# A minibinder against an actinomycete transcriptional activator

The binder covered a surface near the N-terminus of its target, a transcriptional activator from Actinomycetes. That surface was formed by the face of the first helix, the loop after it and parts of two further helices, and it mixed hydrophobic side chains with polar and charged ones. The 93-residue binder laid a four-stranded sheet across it. All the complexes described here were modeled, so every binding outcome is a prediction and not a measurement.

Target sequence, possibly one domain of the protein: MLIELELIARNVLLSSAGPDLVTEVWACRMLAARTPGYRSRLVGALLRLERVTDSPAAALRLAEEAVANARQIDPVHDHHATDLLIWALHALQGRLFAVDRTAEGLAARQEIIARYHPGLHTAVRCRVTACYADREQPPVADWAATSTRS

Starting binder sequence: MLEEVSEKVLKFLEKLKKKGLSIKEAVEKIKEFVKKLKGKTSAKIKIYVVNGTEDGEKYVYVFIVIREGDKQVIIVILITKNGIRIQPYKFRQ

Computed backbone of the complex, before any changes:
Amino acid sequence: MLIELELIARNVLLSSAGPDLVTEVWACRMLAARTPGYRSRLVGALLRLERVTDSPAAALRLAEEAVANARQIDPVHDHHATDLLIWALHALQGRLFAVDRTAEGLAARQEIIARYHPGLHTAVRCRVTACYADREQPPVADWAATSTRS
Amino acid sequence: MLEEVSEKVLKFLEKLKKKGLSIKEAVEKIKEFVKKLKGKTSAKIKIYVVNGTEDGEKYVYVFIVIREGDKQVIIVILITKNGIRIQPYKFRQ
Repeated sequence: MLIELELIARNVLLSSAGPDLVTEVWACRMLAARTPGYRSRLVGALLRLERVTDSPAAALRLAEEAVANARQIDPVHDHHATDLLIWALHALQGRLFAVDRTAEGLAARQEIIARYHPGLHTAVRCRVTACYADREQPPVADWAATSTRS
Repeated sequence: MLEEVSEKVLKFLEKLKKKGLSIKEAVEKIKEFVKKLKGKTSAKIKIYVVNGTEDGEKYVYVFIVIREGDKQVIIVILITKNGIRIQPYKFRQ
């Protein structure tokens, strides 16, 4: 069963039509434990899914999963591992601010700052790392929680 | 033959999608249909059912793999409380 599900996941990811984001995330989850190269794709898929997820709690969990997986990427196998982690932490800080978990959001921000190095990321077109290159962090208010209750 | 079988499965799934069934009822009807179809065709058909929960909501993926010769169709079915989503994927050597 598990081996057949991994074969299905590989086939779905290789199809010419390509999967939607929900199915891409499922397939990458199925493969990542035994095939570490899929972990980088999983992080990207989770973050793309997070961006289109309307539920704040669901989006936060996707960002948390993306950070957890990004920490497990071997930089020897993917030289973008730090960029993916910074992208995931940026999403996580925003979702934490959005739900008024400000101290945790600031902790994620401090980790981004600690990991960002201009000399290592100078060729990166990552939107997130540009925010930290000039040392002006986005205000917490830009992500402050939007009350879902009136 | 493969095309005929895959079209029968897709036609059945589109009808099932309109019935507003619970997740459990939909999975059982898919299993019953595949079981009957296996007896009527030389194509090799396998079914896989994966249960999950996302944000406290249950879902089921059903995968129907149909093989004949060097051709394969995988039908991916996502079943939630909000409905049934169907995507076929076709492969050749």

Each mutant was built on the working design, meaning the best one up to that point, and compared with it.

## The target loop from Ser15 to Asp20

R85Q left the binder about as likely to bind, by the model. Arg85, on the binder's fourth strand, had formed a salt bridge with the target's Asp20, whereas glutamine made no lasting contact. The bridge apparently contributed little, and the starting design was kept.

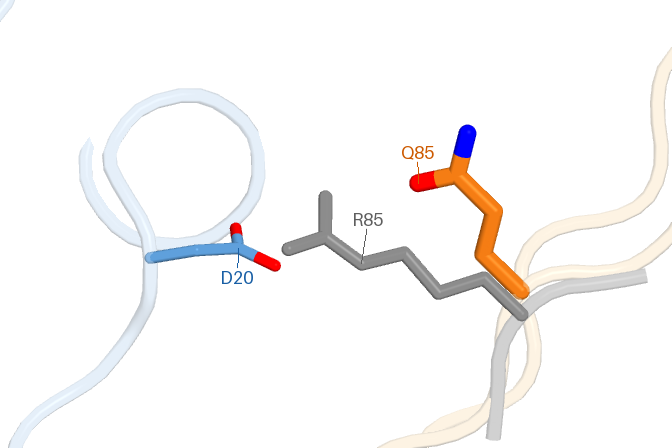
R85Q beside the target's Asp20, with the old side chain in gray, the new one in orange and target residues in blue. These views use one predicted model apiece and draw its polar contacts as dashes; the discussion ignores those that don't recur across predictions.

The predicted effect of Y89N was positive, and this mutant became the working design. On the same strand, tyrosine had rested against the target's Val12, Ser15 and Pro19, while the smaller asparagine hydrogen-bonded to Ser15. The binder's Gln87 also gained a hydrogen bond to the target's Asp20, and its Tyr61 settled against the target's Thr23, so part of the benefit may have been indirect.

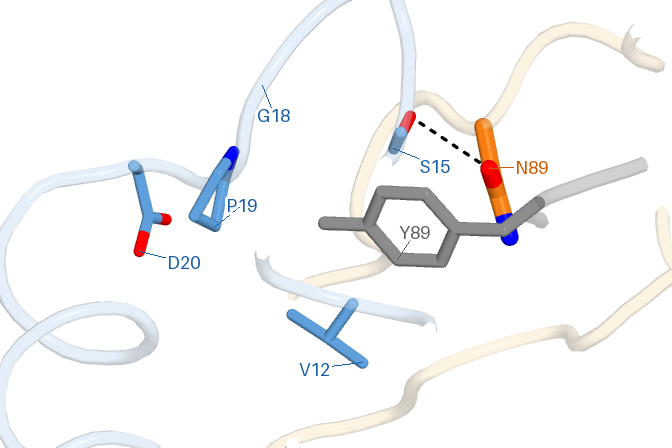
Y89N with the target's Val12, Ser15, Gly18, Pro19 and Asp20.

## The surface around Thr23 and Arg29

V76S made binding far less likely, by the model, and was dropped. Val76, on the binder's third strand, had only grazed the target's Val12 and Thr23, yet with serine the complex could not be placed with confidence. Valine favors strands and is nonpolar, so it may have supported the sheet itself.

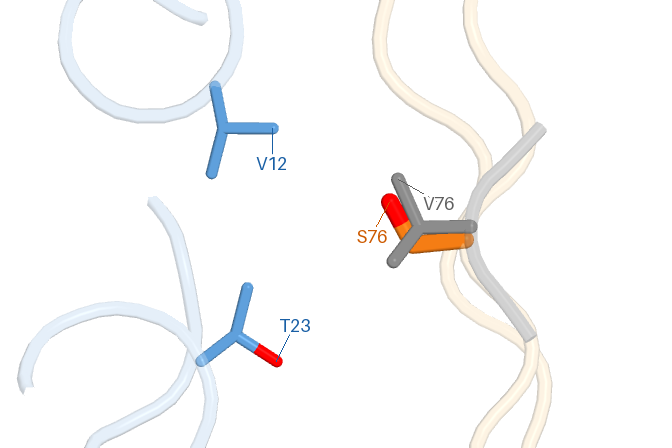
V76S with the target's Val12 and Thr23.

E54Q had a strongly negative predicted effect and was also discarded. Glu54, on the binder's first strand, had formed a salt bridge with the target's Arg29, and the mutant had no reliable binding position. Glutamine keeps nearly the same shape, which pointed to the negative charge as the feature that mattered.

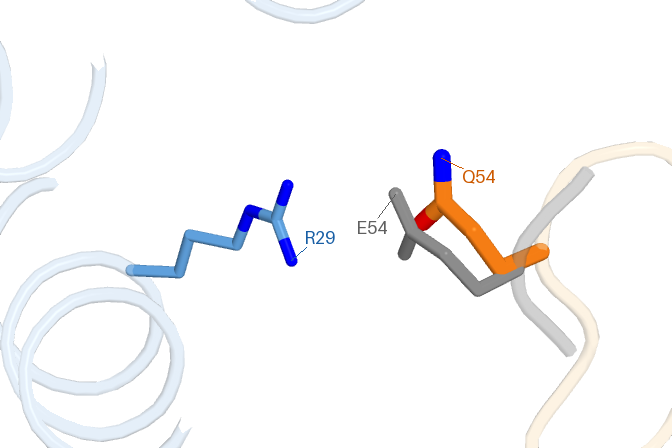
E54Q beside the target's Arg29.

With E54Y/Y61V, the model judged binding much less likely, and the working design stood. Tyr61, on the binder's second strand, had hydrogen-bonded to the target's Thr23 and lain against Thr23 and Trp26. Valine has neither its hydroxyl nor its reach, and no dependable complex emerged. Because the Arg29 bridge was removed too, the cost of Y61V alone remained unknown.

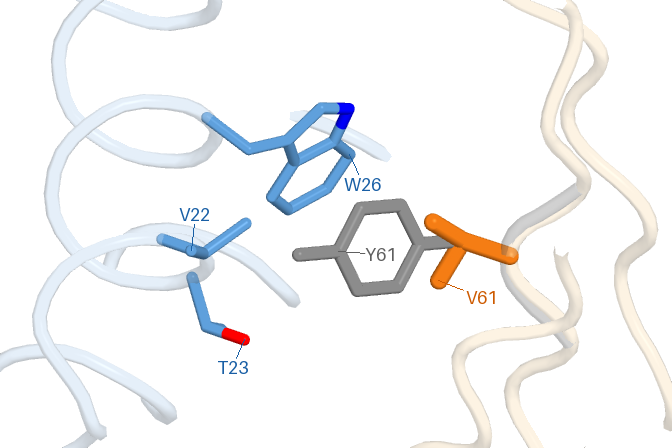
Y61V, laid onto the earlier design's pose, with the target's Val22, Thr23 and Trp26.

## The binder's fourth strand

Q87N was less likely to bind, by the model, and was not kept. The binder's Gln87 had hydrogen-bonded to the target's Asp20 and Thr23. Asparagine, one methylene shorter, merely brushed Gly18, Pro19 and Asp20, which suggested that the amide needed glutamine's reach.

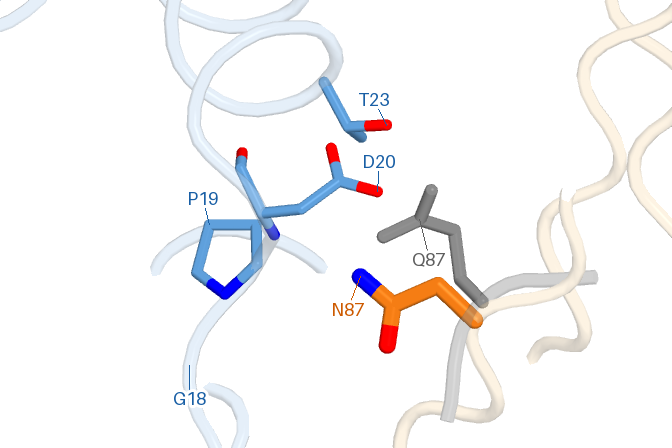
Q87N with the target's Gly18, Pro19, Asp20 and Thr23.

For K90E the predicted effect was negative, so the binder retained Lys90. Lysine had only skimmed the target's Ser16, and glutamate was similarly marginal near Ser15 and Ser16. The binder's Tyr61 lost its packing on the target's Thr23, but the local contacts did not explain the result.

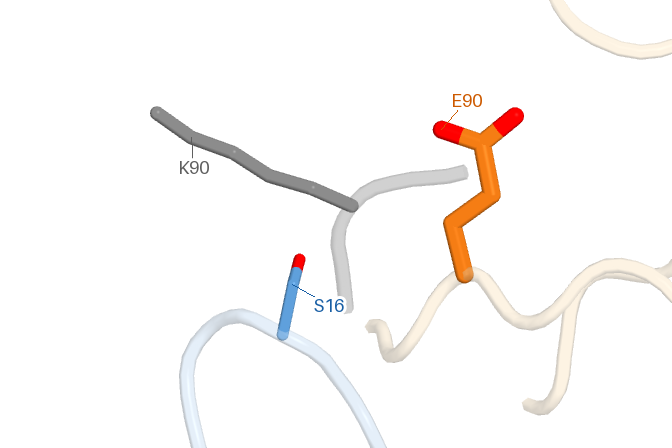
K90E beside the target's Ser16.

F91Q raised the modeled likelihood of binding and joined the working design. The binder's Phe91 had touched the target's Asn11 and Ser15 at the start, but had held no stable contact since Y89N. Glutamine lay against Ser15, and a flexible amide probably suited this polar edge better than an aromatic ring.

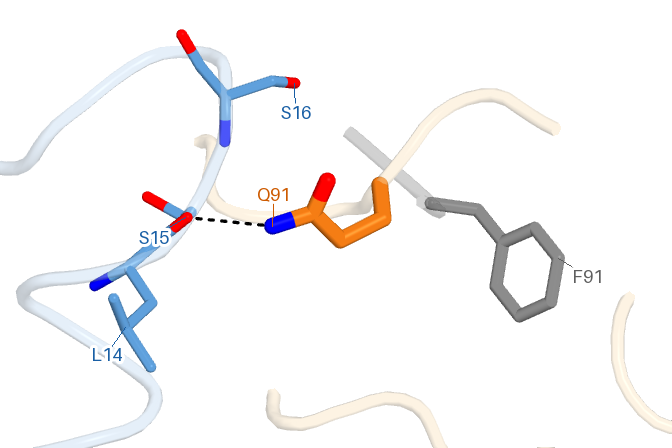
F91Q with the target's Leu14, Ser15 and Ser16.

## The polar rim at Asn11, Asp20 and Arg29

Q72M produced a large negative predicted effect and was rejected. Gln72, on the binder's third strand, had been only in glancing contact with the target's Asn11, yet the methionine mutant could not be confidently positioned. So light a contact did not account for a loss that large.

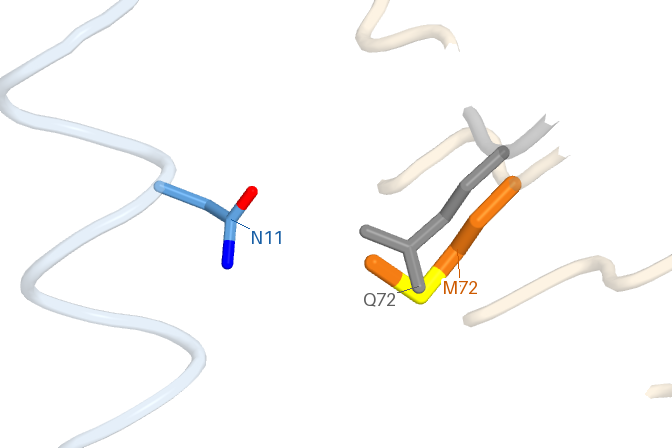
Q72M beside the target's Asn11.

The E54L mutant was far less likely to bind, by the model, and the binder kept Glu54. Leucine lost the salt bridge to the target's Arg29 and found no lasting contact in its place. A hydrophobic side chain thus seemed no better a substitute for the carboxylate than an amide.

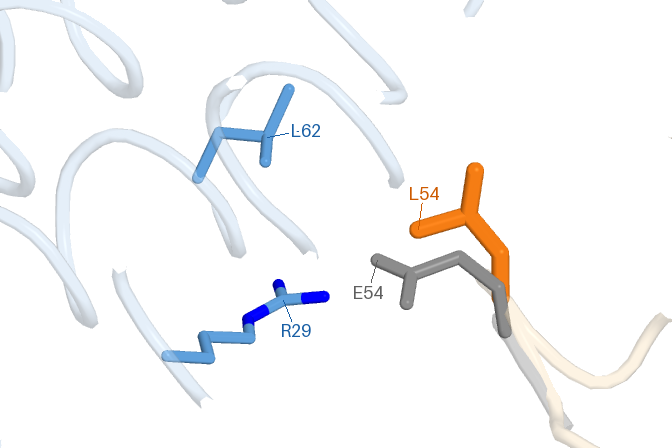
E54L with the target's Arg29 and Leu62.

The predicted effect of Q87H was sharply negative, leaving Gln87 in the binder. Histidine preserved a hydrogen bond to the target's Asp20 and even packed against it, so the contacts offered no clear explanation. The rigid ring may have fitted the site less well than a long, flexible amide.

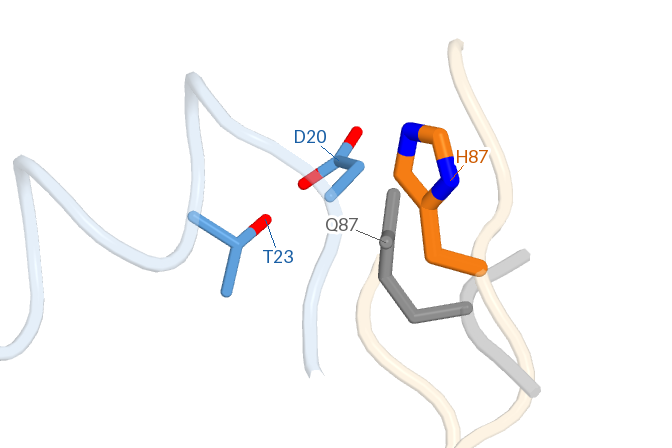
Q87H with the target's Asp20 and Thr23.

L2I/Q91F made the binder much less likely to bind, by the model, and neither swap was kept. Position 2, in the binder's first helix, had no persistent target contact with either residue. The restored Phe91 leaned on the target's Leu14 instead of Ser15, and the binder's Gln87 traded its hydrogen bond to Asp20 for packing on Pro19. This agreed with the earlier preference for Gln91, although L2I may have contributed.

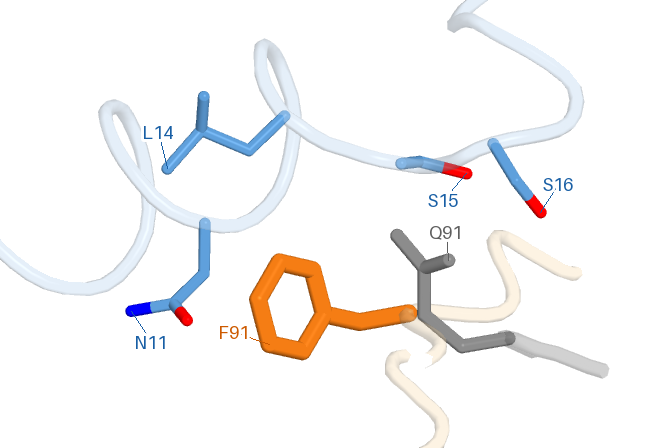
Q91F with the target's Asn11, Leu14, Ser15 and Ser16.

## The face of the target's first helix

I74L/P88V had a positive predicted effect and became the working design. On the binder's third strand, Leu74 covered the target's Ile8 and Asn11 as isoleucine had. On the fourth, Pro88 had scarcely met the target's Ala17 and Gly18, and valine made no stable contact. The binder's Gln91 gained a hydrogen bond to Asn11. Replacing proline may have regularized the strand, but neither swap was tested alone.

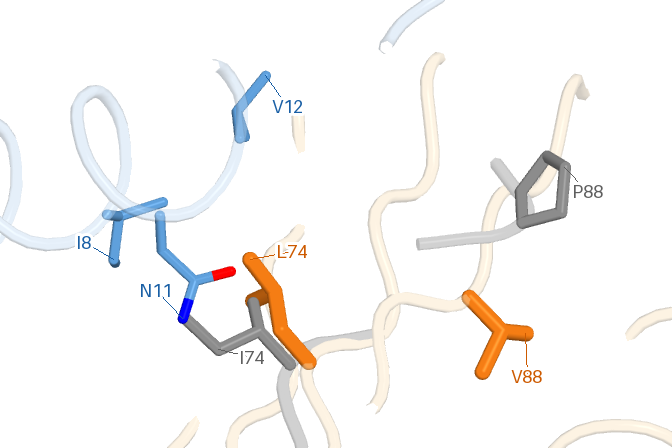
I74L/P88V with the target's Ile8, Asn11 and Val12.

By the model, R85K/N89F was more likely to bind, and both swaps were carried forward. The binder's Phe89 gave up asparagine's hydrogen bond and packed on the target's Val12, Ser15 and Pro19, while Lys85 kept only faint contact with Asp20. Packing on the target's Asn11 passed from the binder's Leu74 to Gln91.

Covering valine and proline with a ring was a plausible source of the gain, but tyrosine had covered the same residues and lost to asparagine. The missing hydroxyl, the intervening swaps or R85K could each have made the difference.

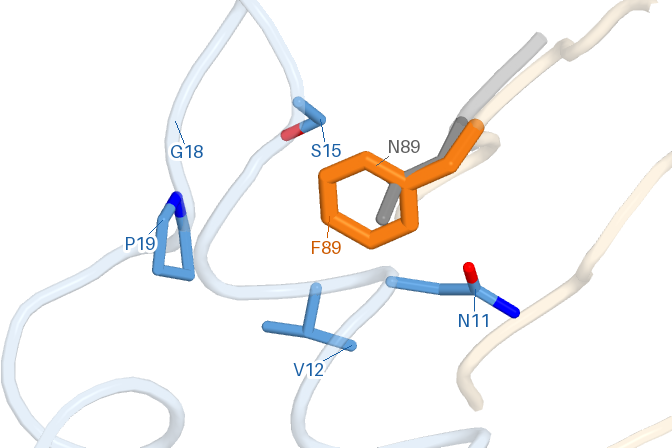
N89F with the target's Asn11, Val12, Ser15, Gly18 and Pro19.

F63M sharply lowered the modeled likelihood of binding and was set aside. Phe63, on the binder's second strand, had filled a hydrophobic patch formed by the target's Leu5, Ile8 and Trp26. With methionine, the model found no trustworthy arrangement, suggesting that the patch needed a broad, flat ring as well as hydrophobicity.

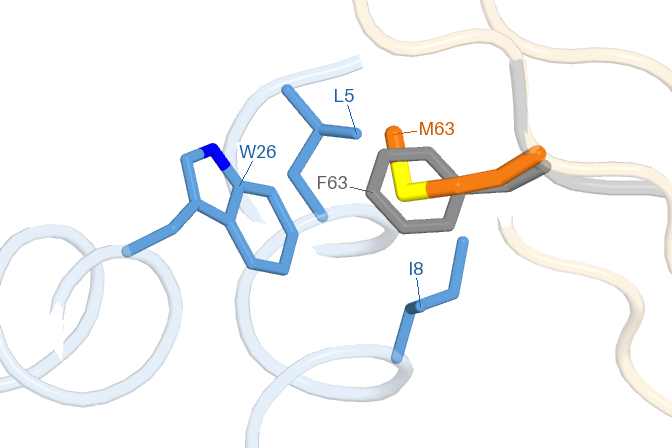
F63M with the target's Leu5, Ile8 and Trp26.

For E54I/F63I, the predicted effect was strongly negative, and the working design was unchanged. The binder's Ile54 lost the bridge to the target's Arg29, while Ile63 reached Ile8 and Trp26 but no longer Leu5. New interactions did not compensate: a salt bridge from the binder's Lys46 to the target's Glu4, and a hydrogen bond from its Gln87 to the target's Gly18 backbone. The loss could not be divided between the swaps.

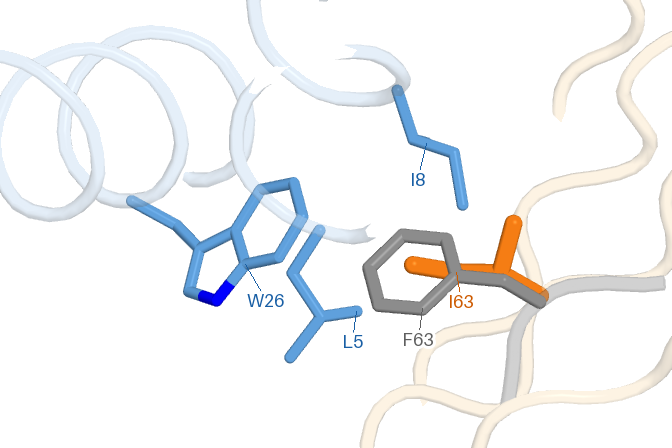
F63I with the target's Leu5, Ile8 and Trp26.

## The whole interface

The best design overall differed from the start by I74L/R85K/P88V/Y89F/F91Q. By the model, it was far more likely to bind than the starting design, and its interface was predicted with confidence.

Final binder sequence: MLEEVSEKVLKFLEKLKKKGLSIKEAVEKIKEFVKKLKGKTSAKIKIYVVNGTEDGEKYVYVFIVIREGDKQVLIVILITKNGIKIQVFKQRQ

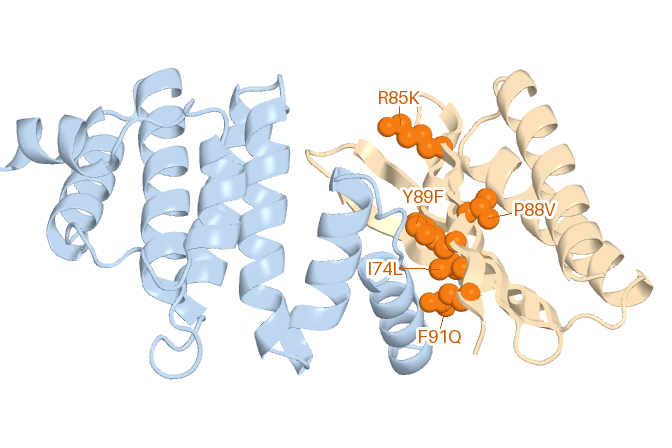
The whole final complex, with the target in pale blue, the binder in pale orange and the side chains that differ from the start as orange spheres.

The predictions favored an aromatic ring at binder position 63, over the target's Leu5, Ile8 and Trp26, and a negative charge at position 54, facing the target's Arg29. Every mutant that replaced either residue fared far worse. The binder's Tyr48, Val50, Val65 and Leu74 extended the hydrophobic cover over the first helix, its Tyr61 met the target's Thr23 and Trp26, and its Asp55 paired with the target's Arg61. None of these supporting positions was changed alone.

Along the binder's fourth strand, the predictions favored glutamine at 87, hydrogen-bonded to the target's Asp20 and Thr23, and glutamine at 91, beside the target's Asn11. The best design carried phenylalanine at 89, over the target's Val12, Ser15 and Pro19, together with Val88 and Lys85, though all three arrived in paired swaps. A salt bridge from position 85 appeared dispensable.

The predictions argued against uncharged residues at binder position 54, aliphatic or methionine side chains at 63, asparagine or histidine at 87, and phenylalanine at 91. They also disfavored V76S, Q72M and K90E, so a position that hardly touched the target was not necessarily free to change.